Engineer: The target is peptidase inhibitor I78 from Erythrobacteraceae, possibly one domain of it: MRIPILTSLALPLAACAGNAEPAETPADRMRQLTGGMCDADAVQNYLGRQANDEIGEEIVEKSGATILRWGPPYSNWTMDYRSNRVNVRYDAAMTITEITCG

The starting minibinder is: SIPMKKELIRLLKELLEVLGMDPYIIEKIIELLKEALGGEDPEDIKDFKDYAVELAEHMIKNQPSKKKKERGKELLEEVAETFDDIIEEVENQ

Structure prediction before any mutation:
């Protein structure tokens, strides 16, 4: 046996209560609850592009949203505002016609 | 003071309702506001105010209804003023 009893093998599980992260503030929890803030101005260059999954992923990433909601022709959305949602409307030709946050 | 805290809760709830926020999310935000006010740490209340104002400004910017946008601006001003009054009170003991 090369390794004798490791008397110095400290038990790392003493992740002491003192090492716990401070409790999140109510403001921190509110930020998490509402998510990021979608910036539709950052993605207006996608107007006129063909609606597809790849373009949708780019719009989500570049707008800072975490949720994408597609708007097909003649559809209506619910009026349930979400700060982290980007809404992308397209027409019958699959052309993106409007990009909003909410 | 307790009356100012109750007024702030009412104003923020009305603001978020006018701007169309999901009622479930509104209730969660109001619970967090009560926690911030109950802790009576002026920096925590300031931090909460700053984000609440930022969120409401974002909602107002994205509000398609002119009537609701104008009402939202009025309510947001009252919310911000009431926050400031409470913060000042807490800072002064």
């Amino acid at each position: 046996m090369r390794i004798p009893i490791l008397t110095s093998l400290a038990l790392p599980l003493a992740a002491c209560a003192g090492n716990a992260e401070p409790a999140e503030t109510p403001a921190d929890r509110m930020r998490q609850l509402t998510g990021g803030m979608c910036d539709a101005d950052a993605v207006q260059n996608y107007l006129g592009r063909q609606a597809n999954d790849e373009i949708g992923e780019e719009i989500v990433e570049k707008s800072g949203a975490t949720i994408l909601r597609w708007g097909p022709p003649y559809s209506n959305w619910t009026m349930d505002y979400r700060s982290n949602r980007v809404n992308v409307r397209y027409d019958a030709a699959m052309t993106i016609t409007e990009i909003t946050c909410g | 003071s307790i009356p100012m805290k109750k007024e702030l809760i009412r104003l923020l709830k009305e603001l978020l309702e006018v701007l169309g926020m999901d009622p479930y999310i509104i209730e969660k935000i109001i619970e967090l506001l009560k926690e911030a006010l109950g802790g009576e740490d002026p920096e925590d209340i300031k931090d909460f105010k700053d984000y609440a104002v930022e969120l409401a400004e974002h909602m107002i910017k994205n509000q398609p209804s002119k009537k609701k946008k104008e009402r939202g601006k009025e309510l947001l001003e009252e919310v911000a003023e009431t926050f400031d009054d409470i913060i000042e009170e807490v800072e002064n003991q």

Analyst: Every structure and change in binding here is predicted rather than measured.

Engineer: The first variant makes the binder replacements Ile29Lys and Lys61Thr. Ile29 rests against target Met30, and Lys61 forms a salt bridge with target Asp41. What happens?

Analyst: It comes out far behind the start in the prediction, with no reliable binding position. Putting a charge against methionine and removing a salt bridge could both contribute.

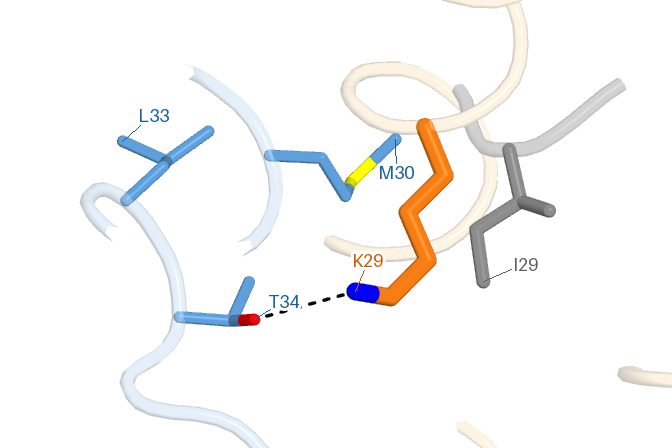
Ile29Lys near target Met30, Leu33 and Thr34, with the old side chain gray, the new one orange and target residues blue. Only one of the repeated predictions is pictured each time, with dashes for its possible hydrogen bonds; the text follows the consensus of the predictions, so the two can differ.

Engineer: What about Ile29Pro, at that same contact, with Asp47Glu? Binder Asp47 only grazes target Ala27 and Arg31.

Analyst: By the model, it is less likely to bind. Pro29 touches target Met30 and Leu33. Glu47 gains a hydrogen bond to target Thr25 and a salt bridge to target Arg31, but nears the target's negative Asp28. That repulsion, or proline straining the second helix, may outweigh the gains.

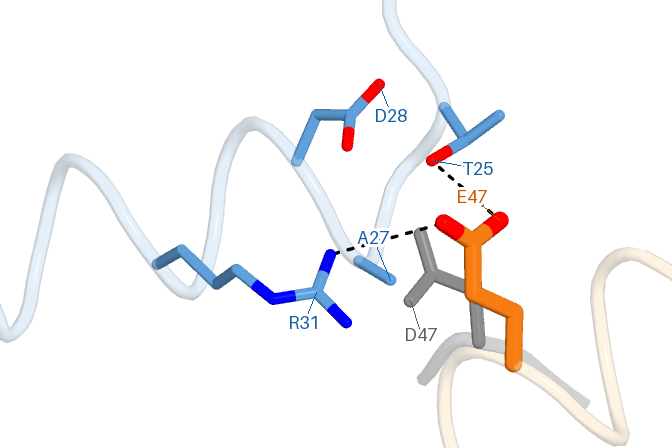
Asp47Glu with target Thr25, Ala27, Asp28 and Arg31.

Engineer: And Ile29Tyr with Asn62Ile? The old residues meet target Met30 and Cys101, respectively.

Analyst: This falls far behind in the prediction and cannot be placed with confidence. Tyrosine may be too bulky there, while isoleucine offers no side-chain hydrogen bonds.

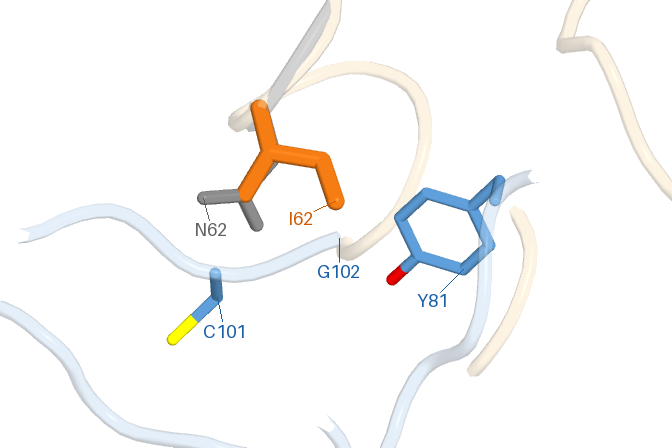
Asn62Ile, laid onto the earlier design's pose, with target Tyr81, Cys101 and Gly102.

Engineer: How do Asp44Glu and Ala52Pro fare? Both sit in the binder's third helix, where Asp44 brushes target Thr25 and Ala52 brushes target Met30.

Analyst: The pair comes out behind in the prediction, so the start remains the current lead. Glu44 skims target Pro26, and Pro52 settles against target Met30. Proline lacks the backbone hydrogen a helix uses, so it may distort this one.

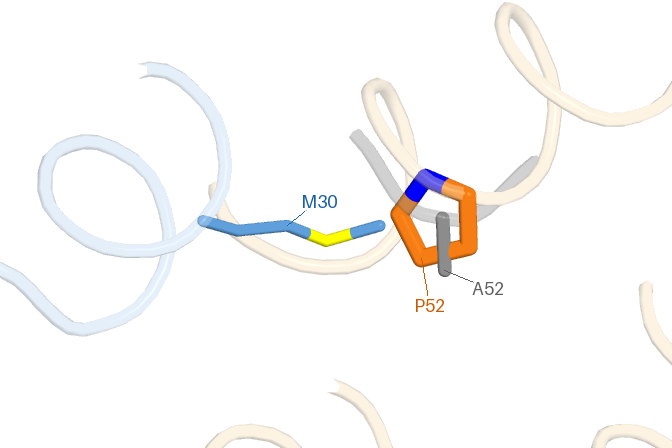
Ala52Pro beside target Met30.

Engineer: Next are Ile29Glu and Glu35Phe, at the contact with target Met30 and the salt bridge to target Arg29.

Analyst: Binding is far less likely, by the model, and no dependable arrangement emerges. Phenylalanine cannot keep the salt bridge, and glutamate probably suits the greasy methionine poorly.

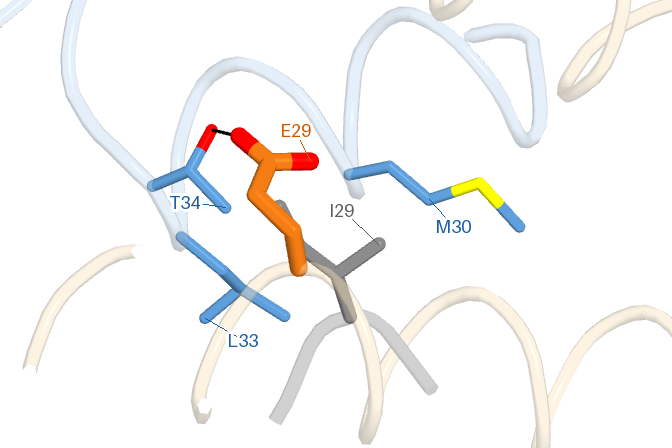
Ile29Glu with target Met30, Leu33 and Thr34.

Engineer: What of Tyr51Phe, Ala52Gln and His58Lys? Tyr51 lies against target Met30, Arg31 and Met37 and hydrogen-bonds to target Thr34, while Ala52 grazes target Met30. His58 touches target Met37 and Ser83, and hydrogen-bonds to the target's Tyr81 and Cys38 backbone.

Analyst: The prediction puts this far behind, with its placement uncertain. Losing the tyrosine hydroxyl, crowding position 52 or losing the histidine ring could each be responsible.

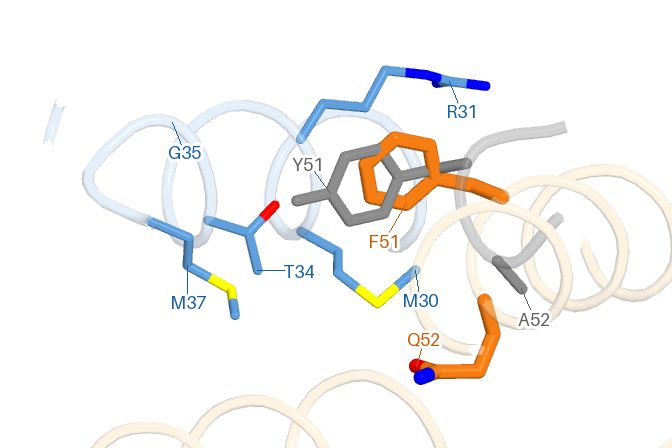
Tyr51Phe and Ala52Gln with target Met30, Arg31, Thr34 and Met37.

Engineer: How about Ala36Leu and Asn62His? Ala36 sits against target Pro26, and Asn62 against target Cys101.

Analyst: This comes out ahead in the prediction and becomes the current lead. Leu36 offers target Pro26 a larger nonpolar side chain, and His62 adds a hydrogen bond to the backbone of target Cys101. Binder Asp44 and Asp47 now meet target Pro26, and Asp47 bonds to the target's Ala27 backbone, while binder Ile25 and Phe48 give up contacts. Either replacement may improve the fit.

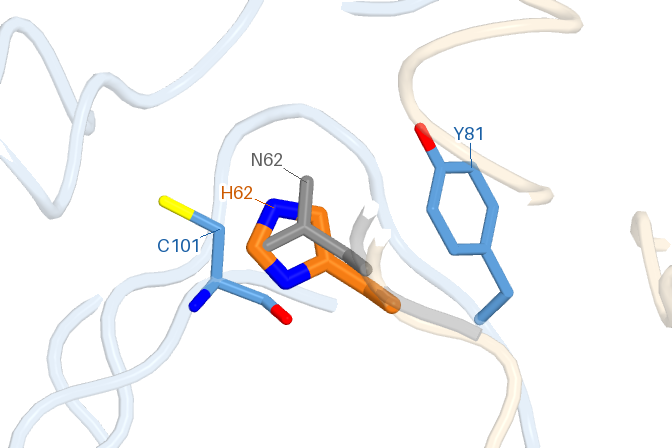
Asn62His with target Tyr81 and Cys101.

Engineer: On that background come Lys13Arg, His62Gln and Gln63Val. Of the old residues, only His62 steadily touches the target, at Cys101.

Analyst: The model makes this less likely to bind. Gln62 keeps the backbone hydrogen bond and also touches target Tyr81, while binder Leu55 loses contact with that tyrosine. Histidine's shape may matter, though the other replacements could act through the fold.

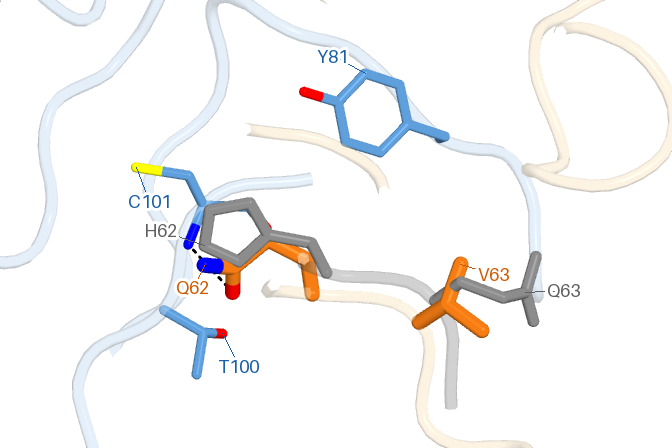
His62Gln and Gln63Val with target Tyr81, Thr100 and Cys101.

Engineer: And Leu19Asn with Glu57Lys? Leu19, in the first helix, hardly reaches target Tyr81, and Glu57 has no lasting target contact.

Analyst: It is more likely to bind, by the model, and both replacements carry forward. Neither gains a contact, and binder Glu54 eases away from target Met37, so the contacts do not explain the improvement.

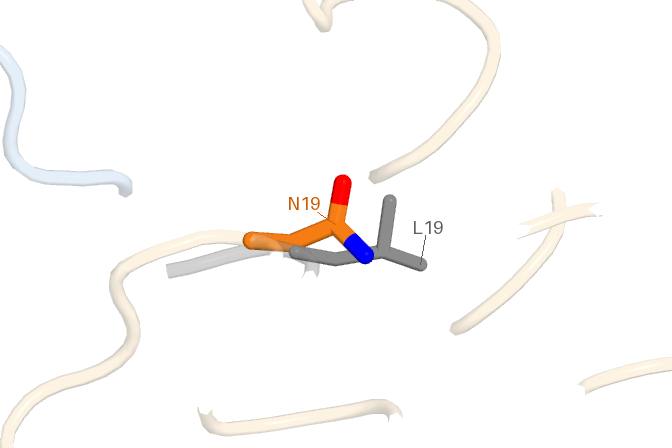
Leu19Asn, with no target residue close enough to draw.

Engineer: Next, Asp47Gln and His58Tyr. Asp47 touches target Pro26 and bonds to the target's Ala27 backbone. His58 nestles among target Met37, Tyr81 and Ser83, hydrogen-bonding to target Cys38 and Tyr81.

Analyst: That lands far behind the current lead in the prediction, without a trustworthy bound structure. Tyrosine may be too long for histidine's niche, and glutamine may disturb the bond at position 47.

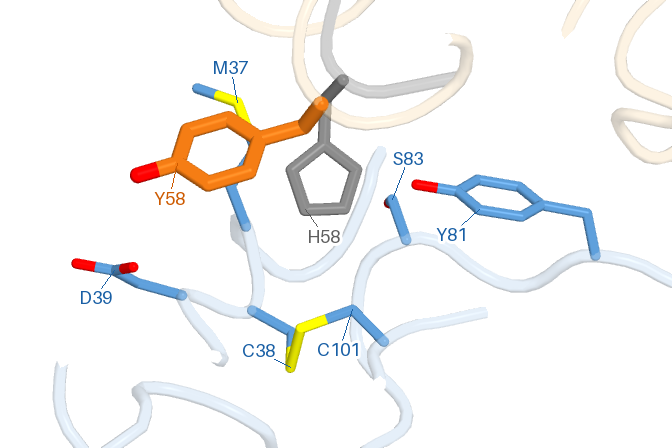
His58Tyr with target Met37, Cys38, Tyr81 and Ser83.

Engineer: What do Ile26Val, Lys28Asp and Gly72Ser do? Lys28 leans on target Leu33, while the other two make no steady contact.

Analyst: Together they come out ahead in the prediction, and this variant is now the current lead. Asp28 still touches target Leu33, and Val26 and Ser72 stay off the interface. The contacts offer no explanation, though a change in charge or the binder's own packing might.

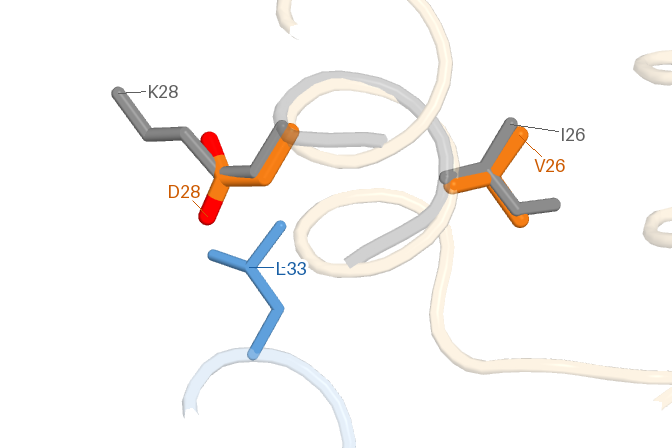
Lys28Asp and Ile26Val with target Leu33.

Engineer: Then Asp28Arg, Ile29Val and Lys61Met? The old residues meet target Leu33, Met30 and Asp41, respectively.

Analyst: Binding becomes less likely, by the model. Arg28 and Val29 keep their partners, but Met61 loses the salt bridge and has no steady contact. That loss is a plausible cause, though it is not isolated.

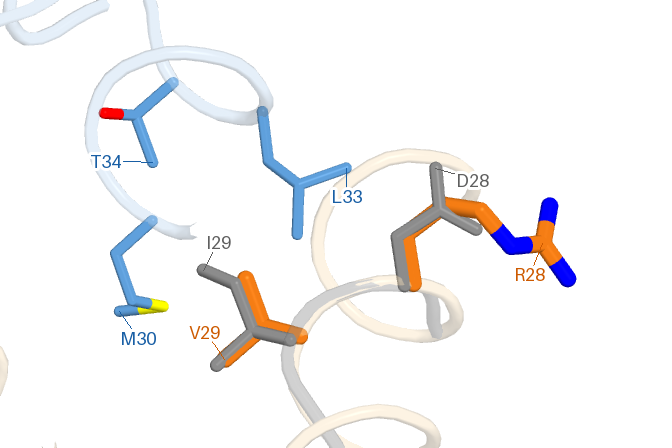
Ile29Val and Asp28Arg with target Met30, Leu33 and Thr34.

Engineer: Consider Met21Val, Asp44Trp and Asp47Arg. Met21, in a binder loop, rests on target Tyr81. Both aspartates touch target Pro26, and Asp47 bonds to the target's Ala27 backbone.

Analyst: In the prediction this is far behind, and where it sits is unresolved. Small acidic residues often suit the start of a helix, which the target presents here, so bulk or positive charge may fit poorly.

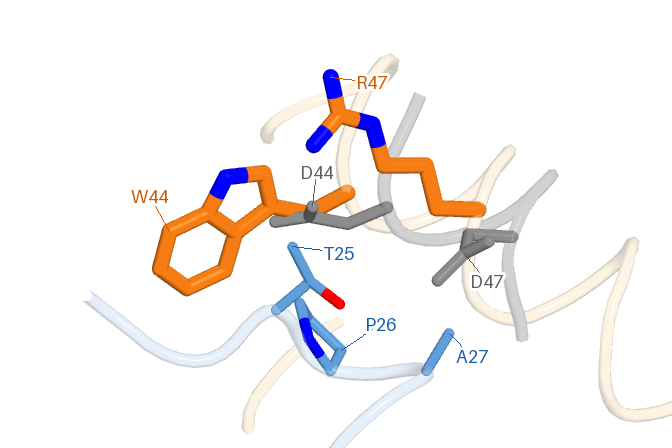
Asp47Arg and Asp44Trp with target Thr25, Pro26 and Ala27.

Engineer: What about Glu54Asp, Leu55Trp and Met59Asn? Glu54 skims target Met37, Leu55 contacts target Met37 and Tyr81, and Met59 lies against that same tyrosine.

Analyst: By the model, it is much less likely to bind. Trp55 reaches target Thr34 and Met37 and hydrogen-bonds to target Ser83, but target Tyr81 is largely abandoned. Asn59 only grazes it, binder Met21 and His58 stop packing against it, and binder Gly20 loses its backbone bond to it. The large tryptophan may wedge this region open.

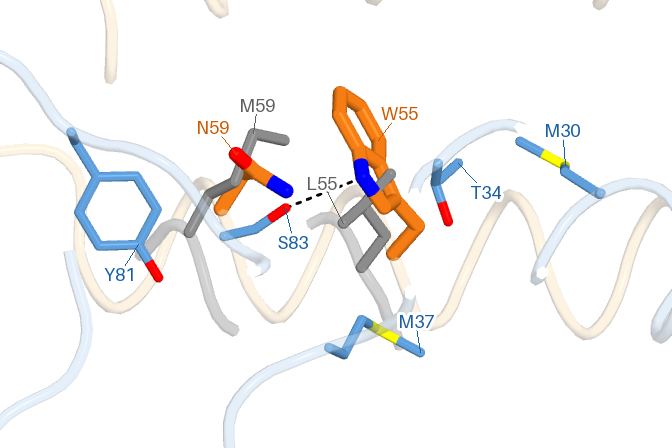
Leu55Trp and Met59Asn with target Thr34, Met37, Tyr81 and Ser83.

Engineer: And Asp28Leu with Leu55Ile? Asp28 touches target Leu33, and Leu55 spans target Met37 and Tyr81.

Analyst: The pair comes out far behind in the prediction. Leu28 keeps its partner, but Ile55 retains only target Met37. Binder Tyr51 loses its bond to target Thr34, and binder Leu32 leaves target Met30. Isoleucine branches closer to the backbone, which may upset the surrounding fit, though Leu28 could contribute.

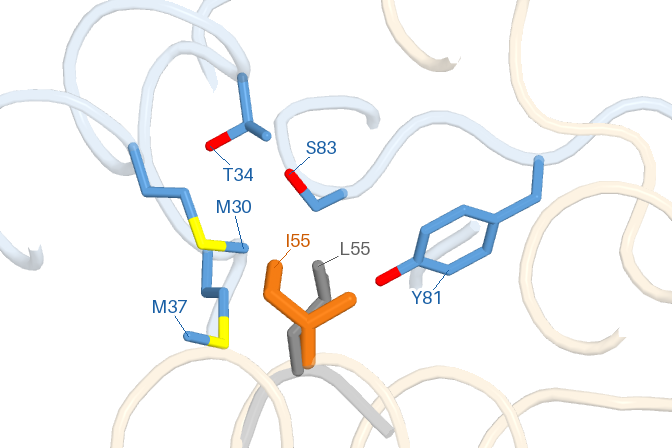
Leu55Ile with target Met30, Thr34, Met37 and Tyr81.

Engineer: How do Tyr51Lys, Glu54Gln and His62Ser fare? Tyr51 covers target Ala27, Met30, Arg31 and Met37 and bonds to target Thr34. Glu54 brushes target Met37, and His62 bonds to target Cys101.

Analyst: This variant is far less likely to bind, by the model, and finds no convincing placement. Lysine probably cannot replace the broad aromatic ring, especially beside a positive arginine, and serine may be too short for histidine's bond.

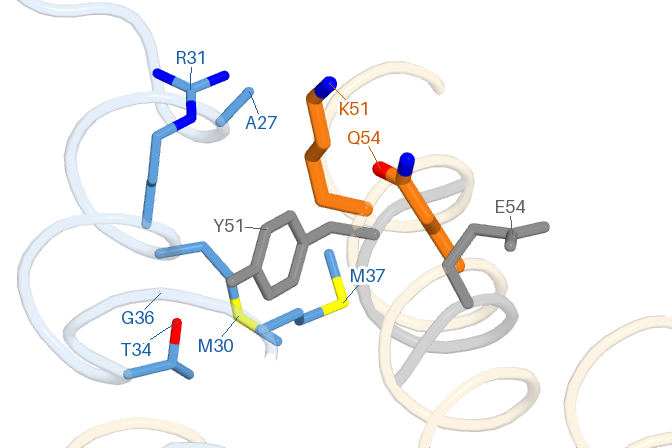
Tyr51Lys and Glu54Gln with target Ala27, Met30, Arg31, Thr34 and Met37.

Engineer: Which design is best overall?

Analyst: The one carrying Leu19Asn, Ile26Val, Lys28Asp, Ala36Leu, Glu57Lys, Asn62His and Gly72Ser. It comes out far ahead of the start in the prediction, with a confidently modelled interface: SIPMKKELIRLLKELLEVNGMDPYIVEDIIELLKELLGGEDPEDIKDFKDYAVELAKHMIKHQPSKKKKERSKELLEEVAETFDDIIEEVENQ

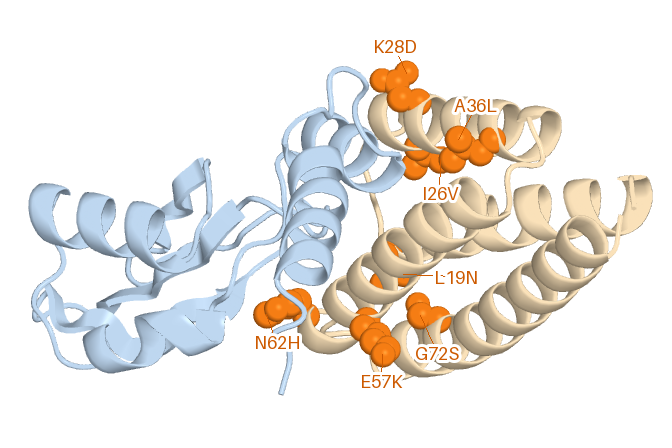
The whole final complex, with the target pale blue, the binder pale orange and side chains that differ from the start as orange spheres.

Engineer: So what does this target want from a binder?

Analyst: The replacements all come in groups, so individual roles are inferred. The predictions favor nonpolar cover for the target's helix: binder Ile29, Leu32 and Phe48 on target Met30, and binder Leu36 on target Pro26. At the center, they favor binder Tyr51 and His58, whose rings combine packing with hydrogen bonds, and binder Leu55 spanning target Met37 and Tyr81. Binder Gly20, Met21 and Met59 also hold that tyrosine.

Around the edge, they favor binder His62 bonding to the target's Cys101 backbone, and small acidic residues at binder positions 44 and 47. The best design also keeps salt bridges from binder Asp22, Glu35 and Lys61 to target Arg82, Arg29 and Asp41, respectively.

The predictions argue against proline in the contacting helices, charge or aromatic bulk at binder position 29, and reshaping binder positions 51, 55 and 58, even with a side chain that looks chemically similar.